The target is 3-hydroxyacyl-ACP dehydratase from Mucilaginibacter.

Target sequence: MLKNSLFAITTIARQEMVIEAVVTINADDEIFEGHFPGHPVLPGACMLQIIKEVLQEALGEQLILKKASSIKFLMQVDPTIINSLKININYKKIDASVEIIAAIMAGESACLKLKAIFVKLT

Starting nanobody binder, numbered sequentially: QVQLVESGGGLVQVGGSLRLSCVVSGSNFLLANAGWYRQAPGKRREMVADIDFDDDITYAGSVKGRFTISRDNAKKTSYLQMNNVKPEDTGVYYCRLSNFVEYWGQGTQVTVSS

Predicted structure:
């Protein structure tokens, strides 16, 4: 669980099959001491986890990643320069599966684009 | 509710240029594939250009080198720049937006005259 440690959700909205969230990154998080000393970079694995936790919050579901059919890391995020990110998710629910198309944005620049399938844990 | 509104169609002379615009409302434009299709009289609707959510672009062979698709995510707008138009480019041009659901505009007429 990275929410309320590495990042906080400052806004979250869901309408139909669209989720839009804004998150703030805690630049003082211990992860940045090791990744990397003197040059903090938000790890790609953390970006994926942010998407998962935003999705879980918006849907009120516990989810596990089943498959990531496309992952594109497009821009590094230095949290001391870019500490606010926009999370955009389109989703489709089919039974216990949740299929998503998502992007993480810094301003108008994409940091990550993802196509993935999650499944409900209950 | 998703709406797609095309504009910029009309009459253009052979060898001329025209720019089509498609403004999208009520959808997450950023995450969608955007495209332009056309239908000439008596023909099936055919793909002209597509730009997917990954920004990969595909053109029909007949328009490659003459037409350019682009989009502006901030304005939620897709563009088709049509250069060096030919009579066979005449038809109704439709913008398309798709992700899990497919949306179409009502179409705009392009007529190429000599």
């Amino acid at each position: 669980m990275l929410k309320n440690s590495l990042f906080a959700i400052t806004t979250i909205a869901r309408q139909e099959m669209v989720i839009e969230a804004v998150v703030t990154i805690n630049a003082d998080d211990e992860i940045f001491e090791g990744h990397f000393p003197g040059h903090p970079v938000l790890p790609g694995a953390c970006m994926l986890q942010i998407i998962k936790e935003v999705l879980q919050e918006a849907l009120g579901e516990q989810l596990i990643l089943k498959k990531a059919s496309s992952i594109k890391f497009l821009m590094q995020v230095d949290p001391t320069i870019i500490n606010s990110l926009k999370i955009n998710i389109n989703y489709k629910k089919i039974d216990a599966s949740v299929e998503i198309i998502a992007a993480i944005m810094a301003g108008e620049s994409a940091c990550l684009k993802l196509k993935a399938i999650f499944v409900k844990l209950t | 509710q998703v709406q797609l509104v095309e504009s910029g169609g009309g009459l253009v002379q052979v060898g001329g240029s025209l720019r089509l615009s498609c403004v999208v409302s009520g959808s997450n434009f950023l995450l969608a594939n955007a495209g332009w299709y056309r239908q000439a009289p008596g023909k099936r609707r055919e793909m002209v250009a597509d730009i997917d959510f990954d920004d990969d672009i595909t053109y029909a062979g007949s328009v490659k080198g003459r037409f350019t698709i682009s989009r502006d995510n901030a304005k939620k707008t897709s563009y088709l720049q049509m250069n060096n138009v030919k009579p066979e480019d005449t038809g109704v041009y439709y913008c398309r937006l798709s992700n899990f659901v497919e949306y179409w505009g009502q179409g705009t007429q392009v007529t190429v005259s000599s």

All structures and binding effects here are computed estimates that only experiments could confirm.

## Step 1: F100Y

The binder's F100, in CDR3, lies against target N90, Y91, K92 and E99 through I101. Would F100Y hurt its grip?

Prediction: Yes, it would weaken binding, so the starting design remains the template. The variant cannot be placed reliably; perhaps the added hydroxyl is awkward to bury.

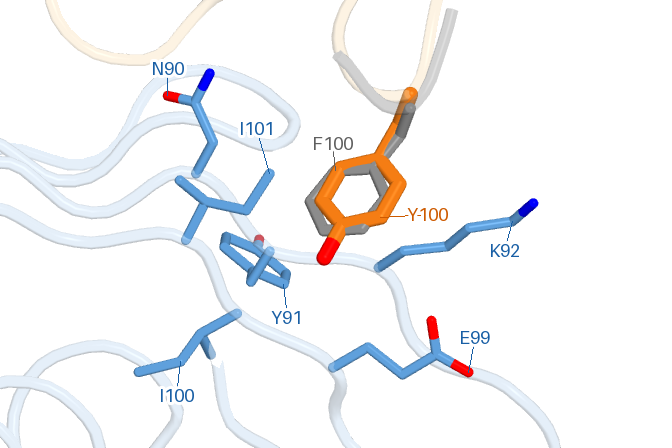
F100Y near target N90, K92 and I101, with the old side chain gray, the new one orange and target residues blue. Only one of the repeated predictions is pictured each time, with dashes for its possible hydrogen bonds; the text goes by what most predictions agree on, which may be fewer bonds.

## Step 2: N28S+L31F

In CDR1, N28 hydrogen-bonds to target N90, while L31 touches target N88 through N90 and I101 through A103. Briefly: N28S+L31F and binding?

Prediction: Impairs it greatly, and the template stands. No dependable complex emerges. Serine may fall short of N90, or phenylalanine may crowd the strands.

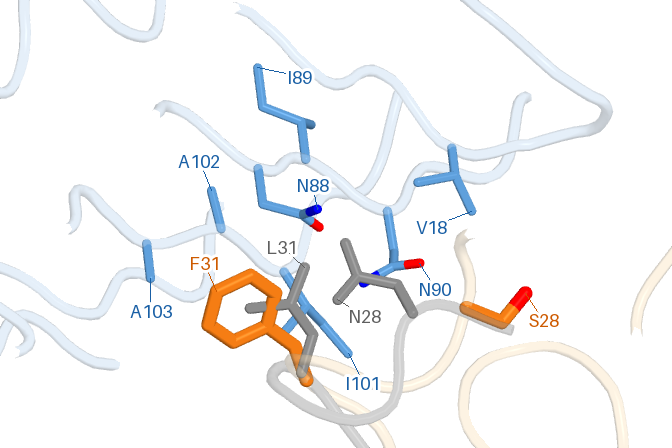
N28S+L31F near target N88, N90 and I101.

## Step 3: F53Y+N99F

F53, in CDR2, contacts target I101, K113 and K115, with a backbone hydrogen bond to K113. CDR3's N99 grazes target N90 and I101. What is the effect of F53Y+N99F?

Prediction: Negative, so neither is kept. F99 rests on target N90, but Y53 leaves I101, and the binder's D55 loses its salt bridge to K113. Those losses may outweigh the gain.

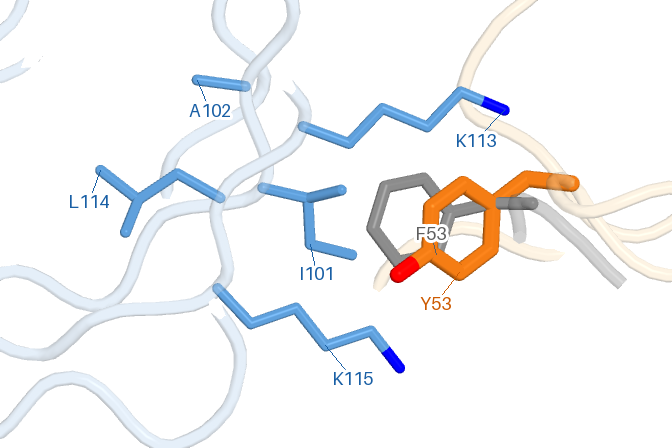
F53Y near target I101, K113 and K115.

## Step 4: D55P+N99F

D55, in CDR2, pairs with target K113, and N99 skims target N90 and I101. Does D55P+N99F make a weaker binder?

Prediction: Yes, far weaker, and the template stays. The binding geometry is uncertain. Proline removes a complementary charge and constrains the loop, though F99 may share the blame.

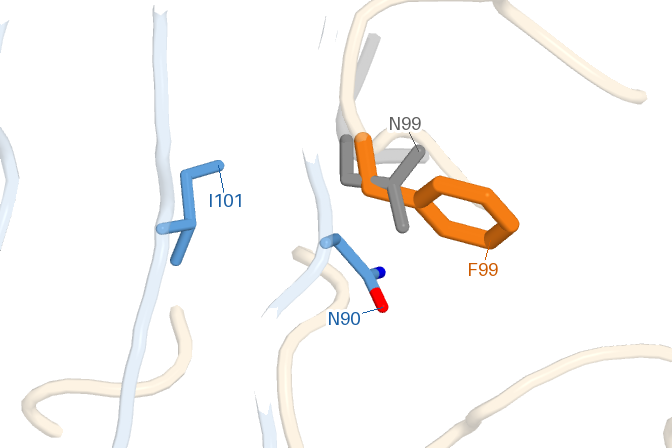
N99F near target N90 and I101.

## Step 5: F53A+F100R

Both binder phenylalanines touch target I101, and each also lies along lysines. What affinity change is expected for F53A+F100R?

Prediction: A large decrease; both are discarded. No convincing pose is found. The pair removes two nonpolar rings and brings positive charge toward target K92, probably a costly combination.

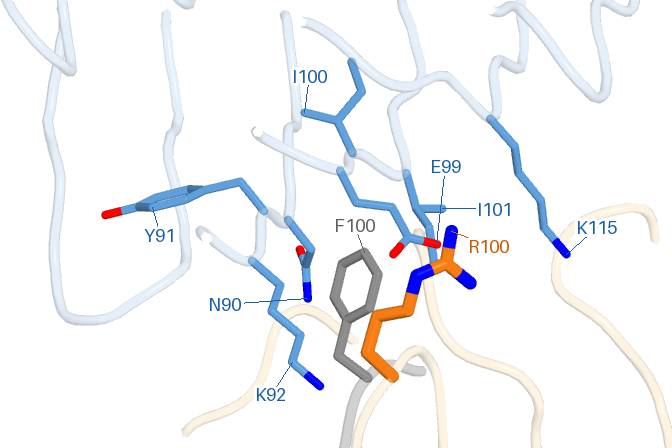
F100R, overlaid on the template's pose, near target K92, E99 and I101.

## Step 6: L31I+F100Y

L31 and F100 both contact target N90 and I101, with L31 also reaching I89. Would L31I+F100Y hurt the binder's grip?

Prediction: Yes, it would weaken binding, leaving the template unchanged. Y100 keeps the ring's contacts, I31 loses target I89, and nearby contacts shift. These changes explain little, but tyrosine is unfavorable alone too.

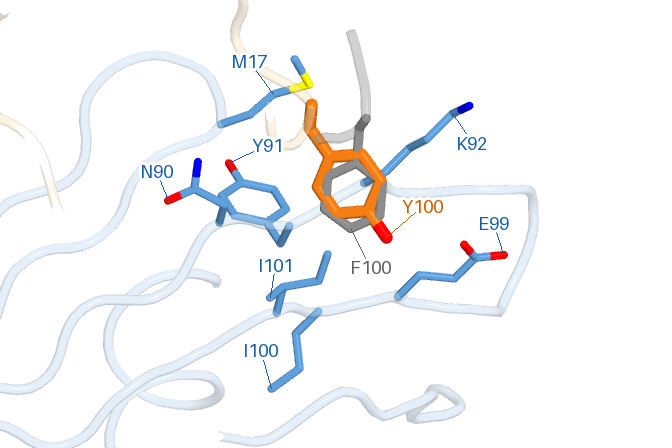
F100Y near target N90, Y91 and I101.

## Step 7: L30P+V101L

L30, in CDR1, rests on target N88 and M105; the binder's V101, in CDR3, has no lasting contact. Briefly: L30P+V101L and binding?

Prediction: Impairs it severely, so the template stands. The variant lacks a trustworthy pose. Proline may distort CDR1 and cover M105 poorly, although the replacements are not tested separately.

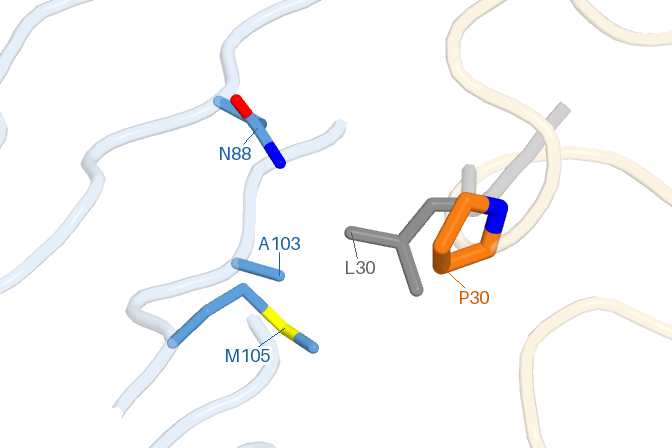
L30P near target N88 and M105.

## Step 8: F100W

F100 spans the target strands carrying N90 and I101. How does F100W affect binding?

Prediction: Negatively, and F100 stays. The complex cannot be modelled with confidence. Since tyrosine also fares worse, this site seems closely matched to phenylalanine's size and nonpolar ring.

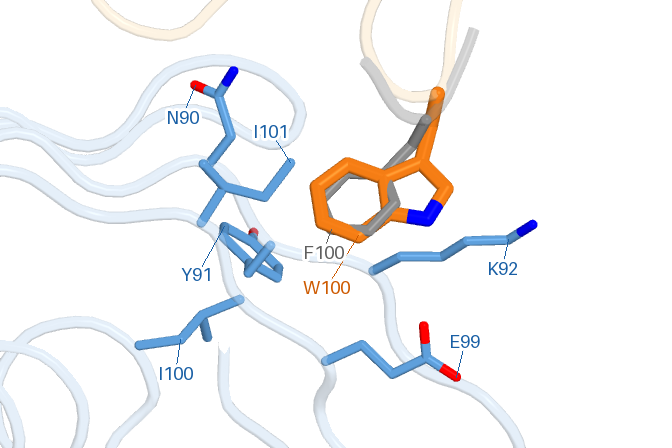
F100W near target N90, K92 and I101.

## Step 9: N28R+F53L

N28 hydrogen-bonds to target N90, and F53 lies against target I101, K113 and K115. Does N28R+F53L make a weaker binder?

Prediction: Yes, a weaker one; neither is retained. R28 trades its hydrogen bond for contact with target V18. L53 keeps I101 and the backbone bond but no longer packs along the lysines, which may need a broader side chain.

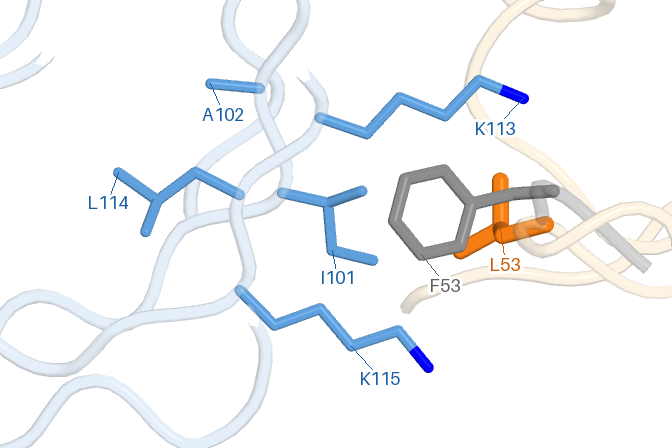
F53L near target I101, K113 and K115.

## Step 10: D54E+N99G

D54, in CDR2, forms a salt bridge with target K72, while N99 brushes target N90 and I101. What affinity change is expected for D54E+N99G?

Prediction: An increase, making this the new template. E54 exchanges the salt bridge for a hydrogen bond to target S70 and a backbone bond with K72. G99 only grazes I101, and the binder's framework R71 no longer sits near like-charged target K113. Glutamate's reach or glycine's flexibility could be responsible.

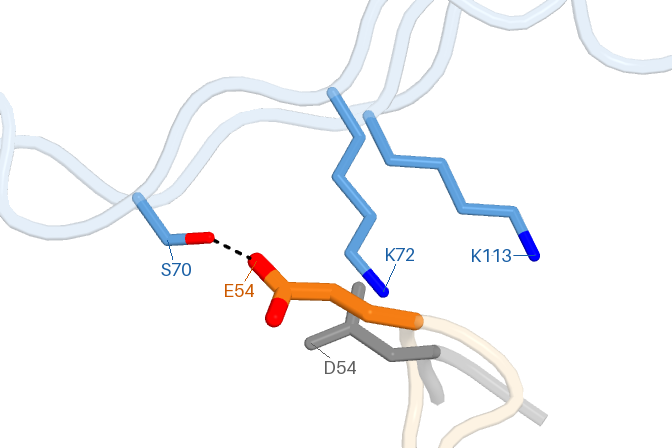
D54E near target S70, K72 and K113.

## Step 11: L30F+F100M

L30 touches target M105, and F100 covers the patch around target N90 and I101. Would L30F+F100M hurt the binder's grip?

Prediction: Yes, it would sharply weaken binding, so the template stays. No reliable arrangement emerges. Flexible methionine may substitute poorly for a flat ring, but this pair cannot separate the two effects.

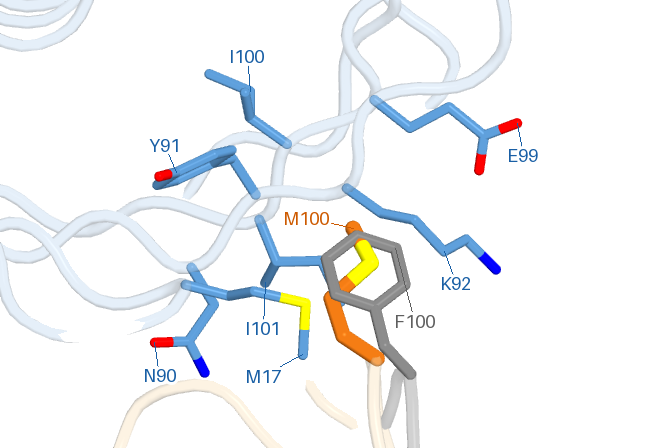
F100M near target N90, K92 and I101.

## Step 12: S27T+F100Y

S27, in CDR1, lightly touches target V18 and E20, while F100 sits on target N90 through K92 and E99 through I101. Briefly: S27T+F100Y and binding?

Prediction: Impairs it greatly; both are dropped. T27 makes no consistent contact. Y100 hydrogen-bonds to the backbone of target E99 and I100 but stops packing against I100. The new bonds may not repay the cost of burying a hydroxyl.

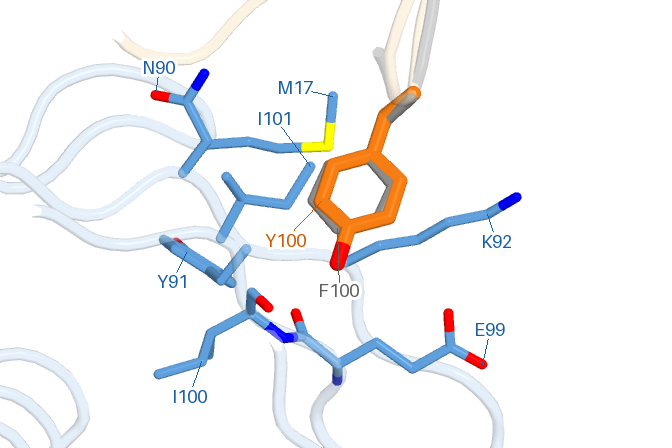
F100Y near target E99, I100 and I101.

## Step 13: D55R+F100P

D55 pairs with target K113, and F100 lies across target N90 and I101. What is the effect of D55R+F100P?

Prediction: Negative, and strongly so; the template stands. The pose is unresolved. Arginine would probably repel K113, while proline removes the broad aromatic surface.

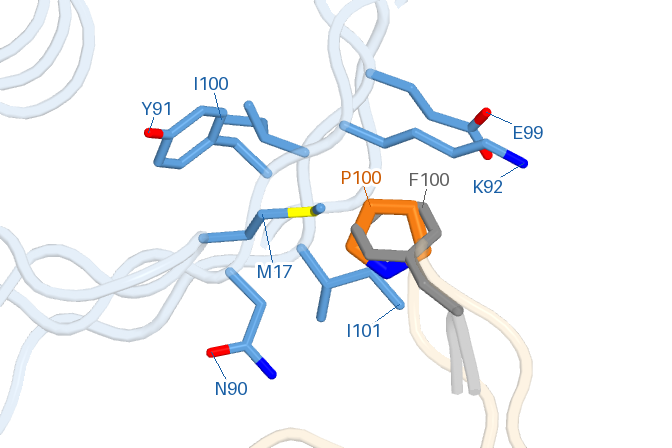
F100P near target N90, Y91 and I101.

## Step 14: L31V+D52T

L31 contacts target N88 through N90 and I101 through A103; D52, in CDR2, has no stable target contact. Does L31V+D52T make a weaker binder?

Prediction: No, a stronger one, which becomes the template. V31 gives up target I89 and A103, and T52 makes no steady contact either. The binder's E54 swaps its S70 bond for a salt bridge to target K115, though binder D56 loses one to K72 and R71 again nears K113. A smaller residue 31 or an uncharged residue 52 may let the loops settle better.

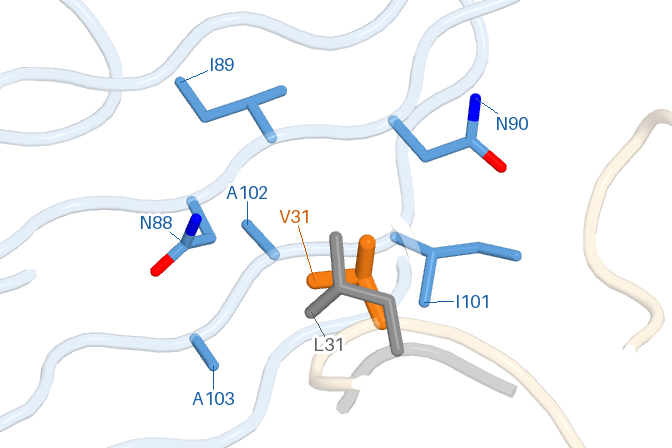
L31V near target N88, N90 and I101.

## Step 15: L30F

In this template, L30 packs only against target M105. What affinity change is expected for L30F?

Prediction: An increase, and F30 joins the template. The ring covers both target N88 and M105, plausibly filling space that leucine leaves open. The binder's S27 gains a hydrogen bond to target E20, N28 takes over its V18 contact, and framework N73 meets M105. This suggests methionine is the liability in step 11, although that template differs.

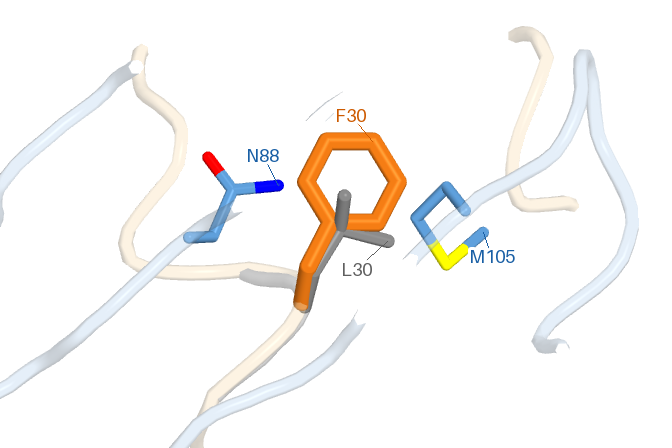
L30F near target N88 and M105.

## Step 16: F30M+E54D

F30 covers target N88 and M105, while E54 contacts target K72 and pairs with K115. Would F30M+E54D hurt the binder's grip?

Prediction: Yes, it would greatly weaken binding, so the template stays. M30 keeps both neighbors, but the S27 bond to target E20 and the N73 contact with M105 disappear. D54 pairs with K72 and loses K115. Both ring shape and glutamate's length may matter.

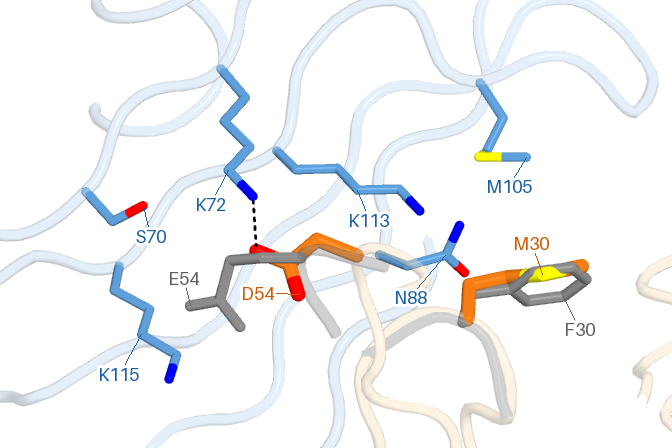
F30M+E54D near target K72, N88, M105 and K115.

## What the predictions favor

The best design, from step 15, carries L30F+L31V+D52T+D54E+N99G and is predicted to bind far better than the start, with a confidently modelled interface.

Final sequence: QVQLVESGGGLVQVGGSLRLSCVVSGSNFFVANAGWYRQAPGKRREMVADITFEDDITYAGSVKGRFTISRDNAKKTSYLQMNNVKPEDTGVYYCRLSGFVEYWGQGTQVTVSS

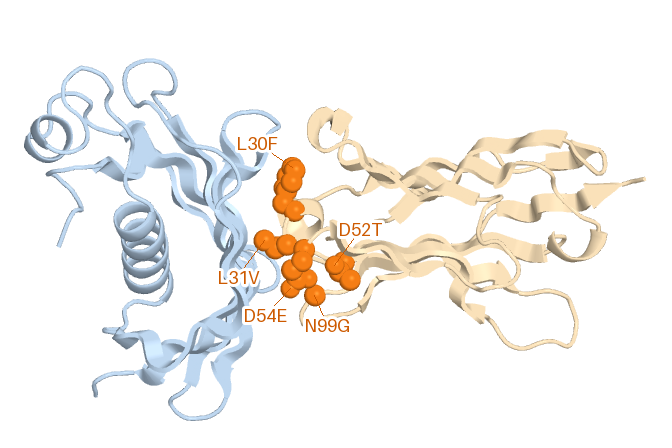
The final complex, with the target pale blue, the binder pale orange and side chains that differ from the start as orange spheres.

The predictions favor three binder phenylalanines: F30 on target N88 and M105, F53 along I101, K113 and K115, and F100 across N90 through K92 and E99 through I101. Compact, nonpolar V31 suits the patch around target N90 and I101, while acidic E54 and D55 complement target K115 and K113. Only positions 30 and 100 are tested alone, so the other preferences, including T52 and G99, are less certain.

The models disfavor every replacement tried at binder positions 53 and 100, even tyrosine. Variants with proline in these loops, phenylalanine at 31 or 99, or no acid at 55 are also predicted to bind more weakly.